Changing a minibinder against a bacterial dockerin domain-containing protein

The target, a bacterial dockerin domain-containing protein, has this sequence: MKTAAAAFSGNVTVTGMPQSQVVTGTGCVGSGGTCDPNGTVSVSGSIVTVPLTNIADQQVINVQINGVNGASDEPAVNVNIPMGFLTGDVNGSRLVNSTDVAQTKSQVGQNVGSGNFREDVNASGAITATDVSIVKSDVGHALPP

We start from this 63-residue minibinder: SAKRARFNLPKGMRLEVILKPDGDVTLRLIFLGKPPKGKITVPPINPWNEYEGEEVEVEADDQ

In silico complex, binder last:
């Protein structure tokens, strides 16, 4: 029995010459701080992989993936993915406030799992006083309307 | 270590967002069936809202 393979596999093969661009907000296709002006993505079977770098916080970025299956006689598939990045917004409210601080405090010292991974704010693998300090410093930050 | 957020998207797609400690982000857009034609805009996503447990590579195919 496969574990979670169905989530990331299938019989579909992505074709065409897809490319990607961050069209709204701060960030670019690329890695290690270096933007790729060609918007190069990788394709493996049914999966398109897009590297992003230089992503700023407190914004909604809009990532386009264009030209999927853009073979002759077929219209391409273009996918537009708006994503919000707001450090400290551990309850998903689009605003960092004292509720986020309290929620983060409640998880200090707990094992990181599916119920509290958001509170591991700096992605260290542990929820500590450092995460609480980051959330406190971000109180008042919000995603744009 | 990296964080992975996974989303079910409309039109037979899934998205995995990999949030790296260095600030880089990797998107993996997965087409579960034949991709729909035309322009698709998905609802706004907050990568900090989803987590599917351990960072385990899933198999690339299904039997």
């Amino acid at each position: 029995m496969k574990t979670a393979a169905a989530a990331f596999s299938g019989n579909v093969t992505v074709t065409g010459m897809p490319q990607s661009q961050v069209v709204t907000g701060t960030g670019c296709v690329g890695s290690g701080g270096t933007c790729d002006p060609n918007g190069t993505v990788s394709v493996s079977g049914s999966i398109v992989t897009v590297p992003l770098t230089n992503i700023a916080d407190q914004q909604v970025i809009n990532v386009q993936i264009n030209g999927v299956n853009g073979a002759s006689d077929e219209p391409a598939v273009n996918v537009n993915i708006p994503m919000g990045f707001l450090t400290g917004d551990v309850n998903g409210s689009r605003l960092v406030n004292s509720t986020d601080v309290a929620q983060t405090k409640s998880q200090v010292g707990q094992n990181v799992g599916s119920g509290n991974f958001r509170e591991d704010v700096n992605a260290s693998g542990a929820i500590t006083a450092t995460d609480v300090s980051i959330v406190k410093s971000d109180v008042g930050h919000a995603l744009p309307p | 270590s990296a964080k992975r957020a996974r989303f079910n998207l409309p039109k037979g797609m899934r998205l995995e967002v990999i949030l790296k400690p260095d600030g880089d982000v990797t998107l993996r857009l997965i087409f579960l069936g034949k991709p729909p034609k035309g322009k698709i805009t998905v609802p706004p996503i907050n990568p900090w809202n989803e987590y599917e447990g351990e960072e385990v590579e899933v198999e690339a195919d299904d039997q």

Let's look at the site. The binder's third strand pairs with the target's backbone at S46, V48, V50 and L52. A long binder loop then follows target N78 through G84 and continues toward a short target helix holding F117 and R118. All the structures here, and the effects of every change, are computed predictions rather than measurements.

1. As for R28P, the binder is predicted to end up binding far worse. R28, in the third strand, lies against target I47 and T49. Proline only grazes them, the binder shifts, and its G38 loses a backbone hydrogen bond to target N78. Proline's constrained backbone probably suits this paired strand poorly. We keep the starting design.

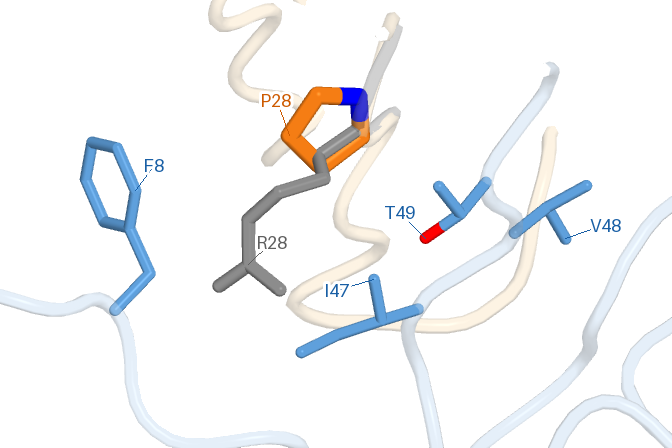
R28P beside target I47, V48 and T49, with the old side chain gray, the new one orange and the target's residues blue. In every panel, a dashed line is a polar contact in that particular model; the discussion ignores those that don't recur across predictions.

2. With E50D, the binder likely ranks alongside the best design so far in predicted binding. Either acid at this loop position just brushes target F117 and R118, so shortening the side chain plausibly costs little. E50 stays.

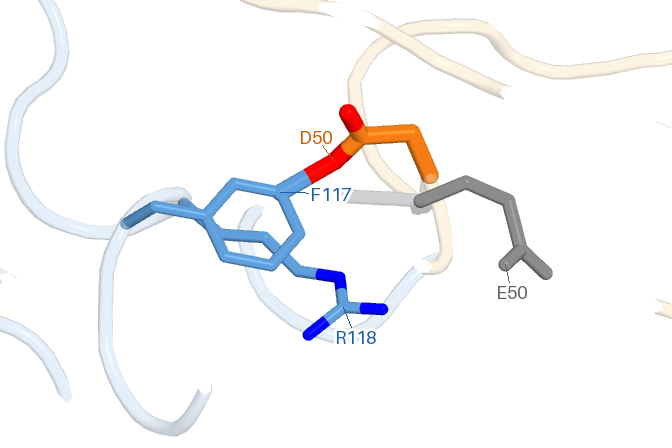
E50D near target F117 and R118.

3. The K3R change seems to do nothing for predicted binding. In the first strand, both basic side chains hydrogen-bond to the backbone of target F117 and D120. Arginine rests on target F117 instead of A123, apparently an even trade. We keep K3.

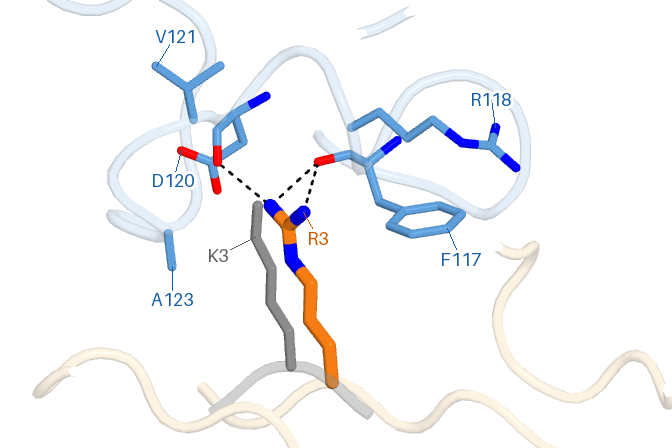
K3R with target F117, D120 and A123.

4. Seemingly, the V25R+L29W+T41S+D61N mutant has far lower predicted affinity. In the third strand, V25 sits against target L52 and F85, and L29 against target I65 and V79. In the loops, T41 touches target N80, while D61 has no lasting contact. The mutant has no reliable placement on the target. Charge and bulk at two hydrophobic contacts are plausible causes, but we cannot separate the changes, and none is kept.

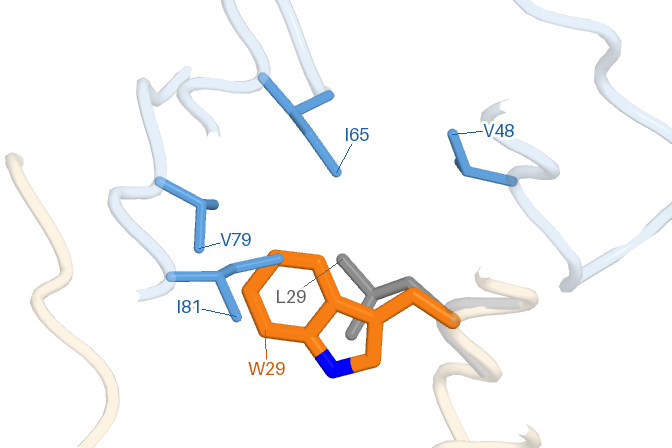
L29W with target V48, I65, V79 and I81.

5. The W48Q mutant's modelled engagement with the target likely intensifies. W48, in the long loop, offers a hydrogen bond from its backbone to target R118. Glutamine instead lies against target F85 and hydrogen-bonds to target T87 and the backbone of L86. A slimmer, polar side chain seems to reach partners that tryptophan leaves unused. This becomes the best design so far.

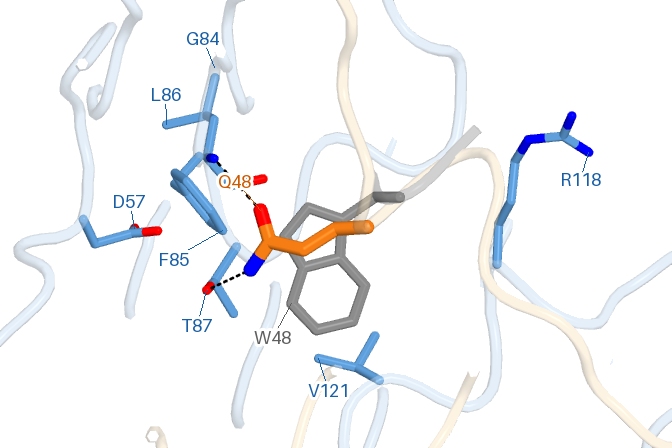
W48Q with target F85, L86, T87 and R118.

6. For L27Q+R28N+L29F+P47K, the predicted outcome is a large loss of affinity. In the third strand, Q27 keeps leucine's contact with target L52 but gives up V63 and M83. N28 adds a hydrogen bond to target T49, and F29 exchanges target V79 for V50 and I81. In the loop, K47 loses proline's contact with target M83. The binder shifts and its backbone bonds to target N78 break. Disturbed hydrophobic packing may be responsible, though no change is isolated. We drop all four.

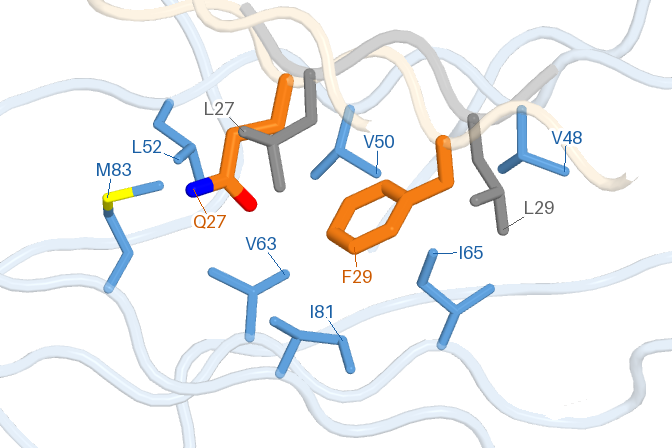
L27Q and L29F with target V50, L52, V63, I65, I81 and M83.

7. As for K3H+D24Q+F31W+T41V, the binder is expected to bind much more weakly. H3 gains a hydrogen bond to target D120. At the ends of the third strand, Q24 trades aspartate's hydrogen bond with target T53 for bonds to the target's backbone, and the larger W31 adds target V12. V41 hardly reaches target N80. The binder moves despite these additions, and the contacts point to no single cause. Nothing carries forward.

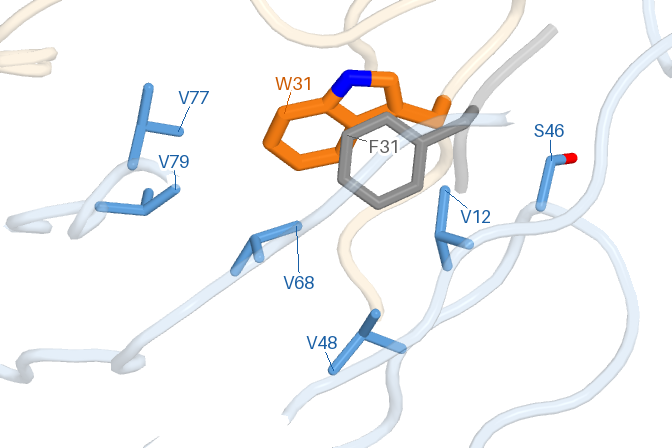
F31W with target V12, S46 and V68.

8. With G38K+K39P+P44Y+N46E, the binder likely ranks above the best design so far in predicted binding. All four are in the long loop. P44 touches only target P82, whereas tyrosine spreads over target V60, P82, M83 and G84 and hydrogen-bonds to R94. E46 replaces an asparagine's glancing contacts with a salt bridge to that same arginine, although it sits near the like charge of target D89. K38 loses glycine's backbone bond to target N78, and P39, like the lysine before it, makes little contact. The gain plausibly comes from positions 44 and 46, but neither is tested alone. All four carry forward, together with Q48.

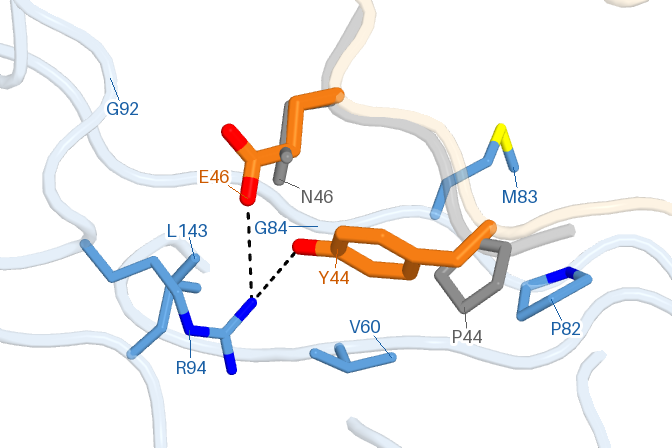
P44Y and N46E with target V60, P82, M83, G84 and R94.

9. The G33K+I45V+E46N+E50T changes seem to hurt predicted binding. Loop positions 33 and 50 still only skim the target, and V45 preserves isoleucine's backbone pairing and its contact with target M83. Returning to N46 removes the salt bridge with target R94. That is a reasonable suspect, although binder K3 and K34 also lose contacts. We keep none of these changes.

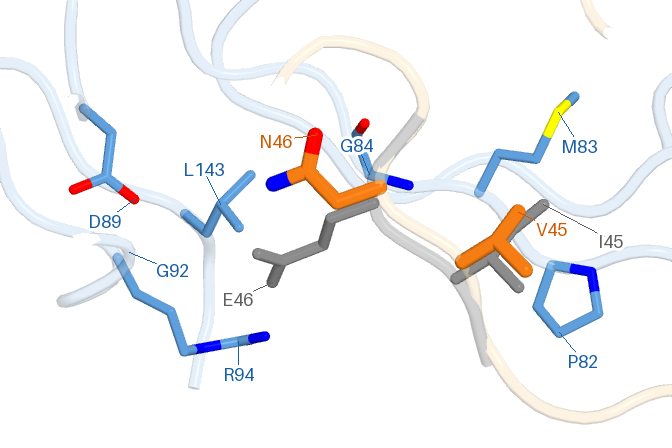
I45V and E46N with target P82, M83, G84 and R94.

10. Seemingly, the P39D mutant's predicted affinity is about the same as that of the best design so far. Where this loop proline grazes target N78, aspartate rests against it and hydrogen-bonds to its backbone. Meanwhile, binder K3 loses its bond to target D120, perhaps offsetting the gain. P39 stays.

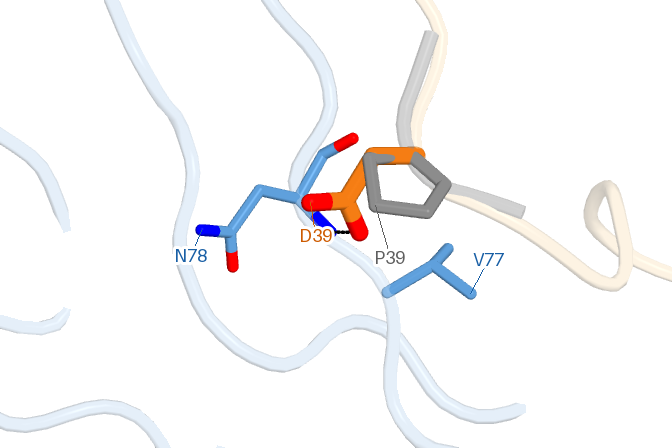
P39D beside target V77 and N78.

11. The V42F mutant's modelled engagement with the target likely fades. Both loop residues pair with the backbone of target N80 and touch target I81. Phenylalanine also reaches target V79, but binder L29 loses its contacts with that valine and with target I65. The ring appears to crowd out a neighbor's packing, so we keep V42.

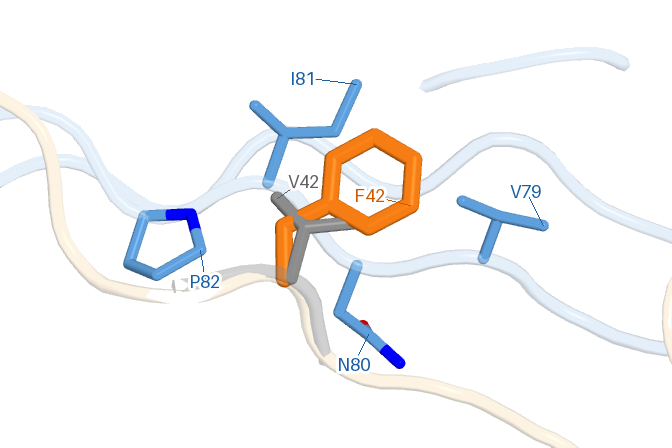
V42F with target V79, N80 and I81.

12. For N49D, the predicted outcome is a loss of affinity. This loop residue keeps the hydrogen bond from its backbone to target R118, and aspartate turns a packing contact with that arginine into a salt bridge. The contacts don't explain the loss. Repulsion from nearby target D89, or the cost of stripping water from a charge, might contribute. N49 stays.

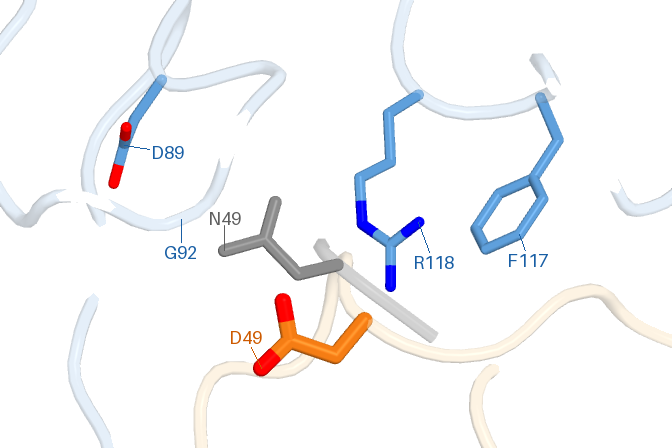
N49D with target D89, F117 and R118.

13. As for F31R, the binder is predicted to end up binding far worse. At the end of the third strand, phenylalanine nestles against target V12, S46 and V68. Arginine leaves V68 and forms a salt bridge with target E74, while binder K34 loses its own bridge to E74 and its hold on target A6 and F8. The new charge probably displaces a useful lysine while fitting a hydrophobic patch poorly. We keep F31.

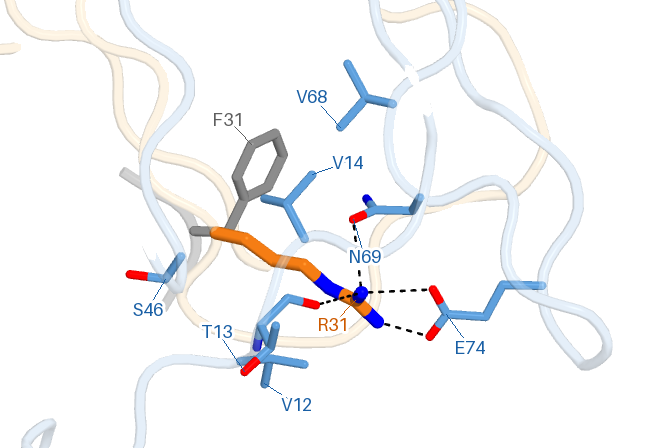
F31R with target V12, V14, V68, N69 and E74.

14. With Q48I, the binder likely ranks far below the best design so far in predicted binding. Isoleucine makes no lasting contact, giving up glutamine's packing against target F85 and its hydrogen bonds to target L86 and T87. A branched hydrocarbon side chain cannot supply those bonds, which probably matters here. Q48 stays.

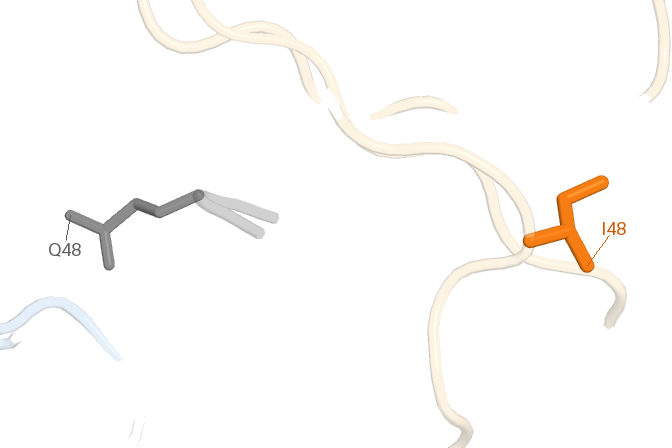
Q48I, with the old binder laid onto the new pose and no target residue close enough to be drawn.

15. The I40V+E46Y+E50S+E52K changes seem to weaken predicted binding. In the long loop, V40 keeps isoleucine's backbone bonds but loses target V79. Y46 rests on target G84, L86 and L143 and hydrogen-bonds to D89, yet the salt bridge to target R94 disappears, as does Y44's bond to it. Positions 50 and 52 make little or no contact either way. Losing hold of that arginine may outweigh the new packing, though the changes are not separated. We discard them.

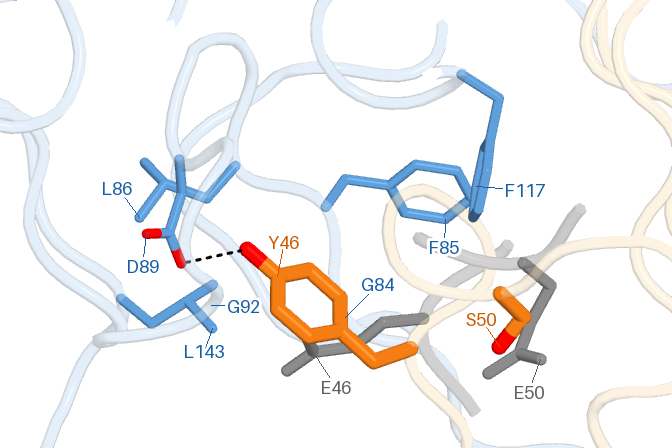
E46Y and E50S with target G84, L86, D89, F117 and L143.

16. Seemingly, the S1E+P43S+P47A+E50R mutant has lower predicted affinity. Positions 1 and 43, both in loops, make at most slight contact before or after. A47 retains proline's packing against target M83 and F85 and adds a backbone bond to G84. R50 replaces a glutamate and brings positive charge close to target R118. Repulsion could contribute, as could loosening the loop by removing two prolines. None is kept.

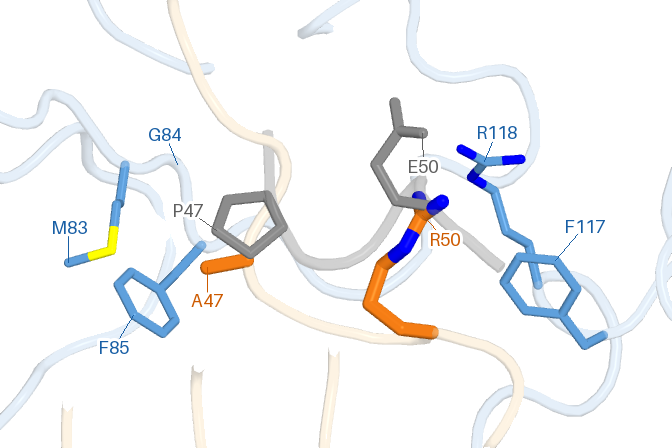
P47A and E50R with target M83, G84, F85 and R118.

17. The Q48L mutant's modelled engagement with the target likely fades sharply. Leucine only brushes target G84, leaving F85, L86 and T87 behind, and binder E46 loses its salt bridge to target R94. As with isoleucine, hydrophobic bulk seems a poor substitute for glutamine's hydrogen bonds. We keep Q48.

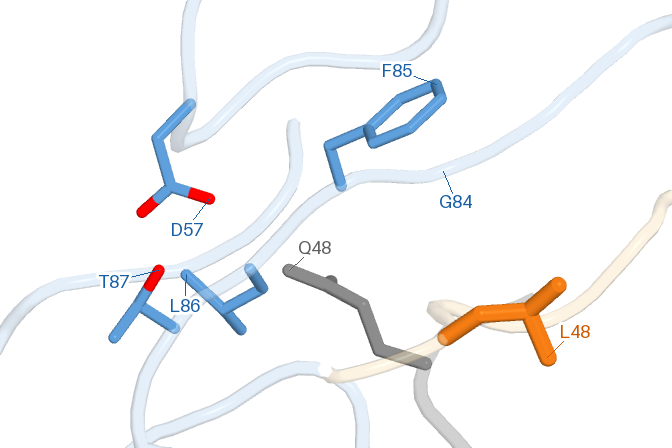
Q48L with target G84, F85, L86 and T87.

The best design overall is mutant 8, which carries G38K+K39P+P44Y+N46E+W48Q. It has a confidently modelled interface and is predicted to bind far better than the start.

Here is its sequence: SAKRARFNLPKGMRLEVILKPDGDVTLRLIFLGKPPKKPITVPYIEPQNEYEGEEVEVEADDQ

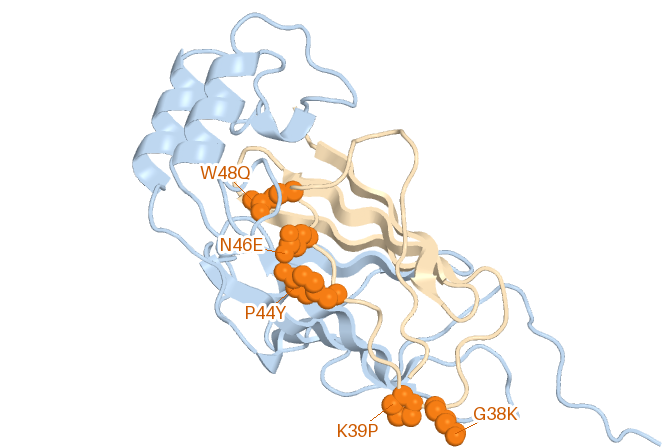
The whole final complex, with the target pale blue, the binder pale orange and the side chains that differ from the start as orange spheres.

So what does this target want? The predictions favor an unbroken binder strand paired with target S46 through L52, presenting hydrophobic V25, L27, L29 and F31. The evidence is most direct for F31, since the other three change only in groups. Along target N78 through G84, they favor a loop that pairs through its backbone at positions 40, 42 and 45, with a compact side chain at 42.

Farther along, the clearest preference is glutamine at 48, hydrogen-bonding to target L86 and T87. Tyrosine at 44 and glutamate at 46, both reaching target R94, are favored as part of a group, and neutral asparagine is preferred over aspartate at 49. Positions 3, 39 and 50 tolerate the single changes tried.

The predictions argue against proline at 28, arginine at 31, phenylalanine at 42 and hydrophobic replacements at 48. They also caution against adding a salt bridge or a bigger side chain without checking what its neighbors lose.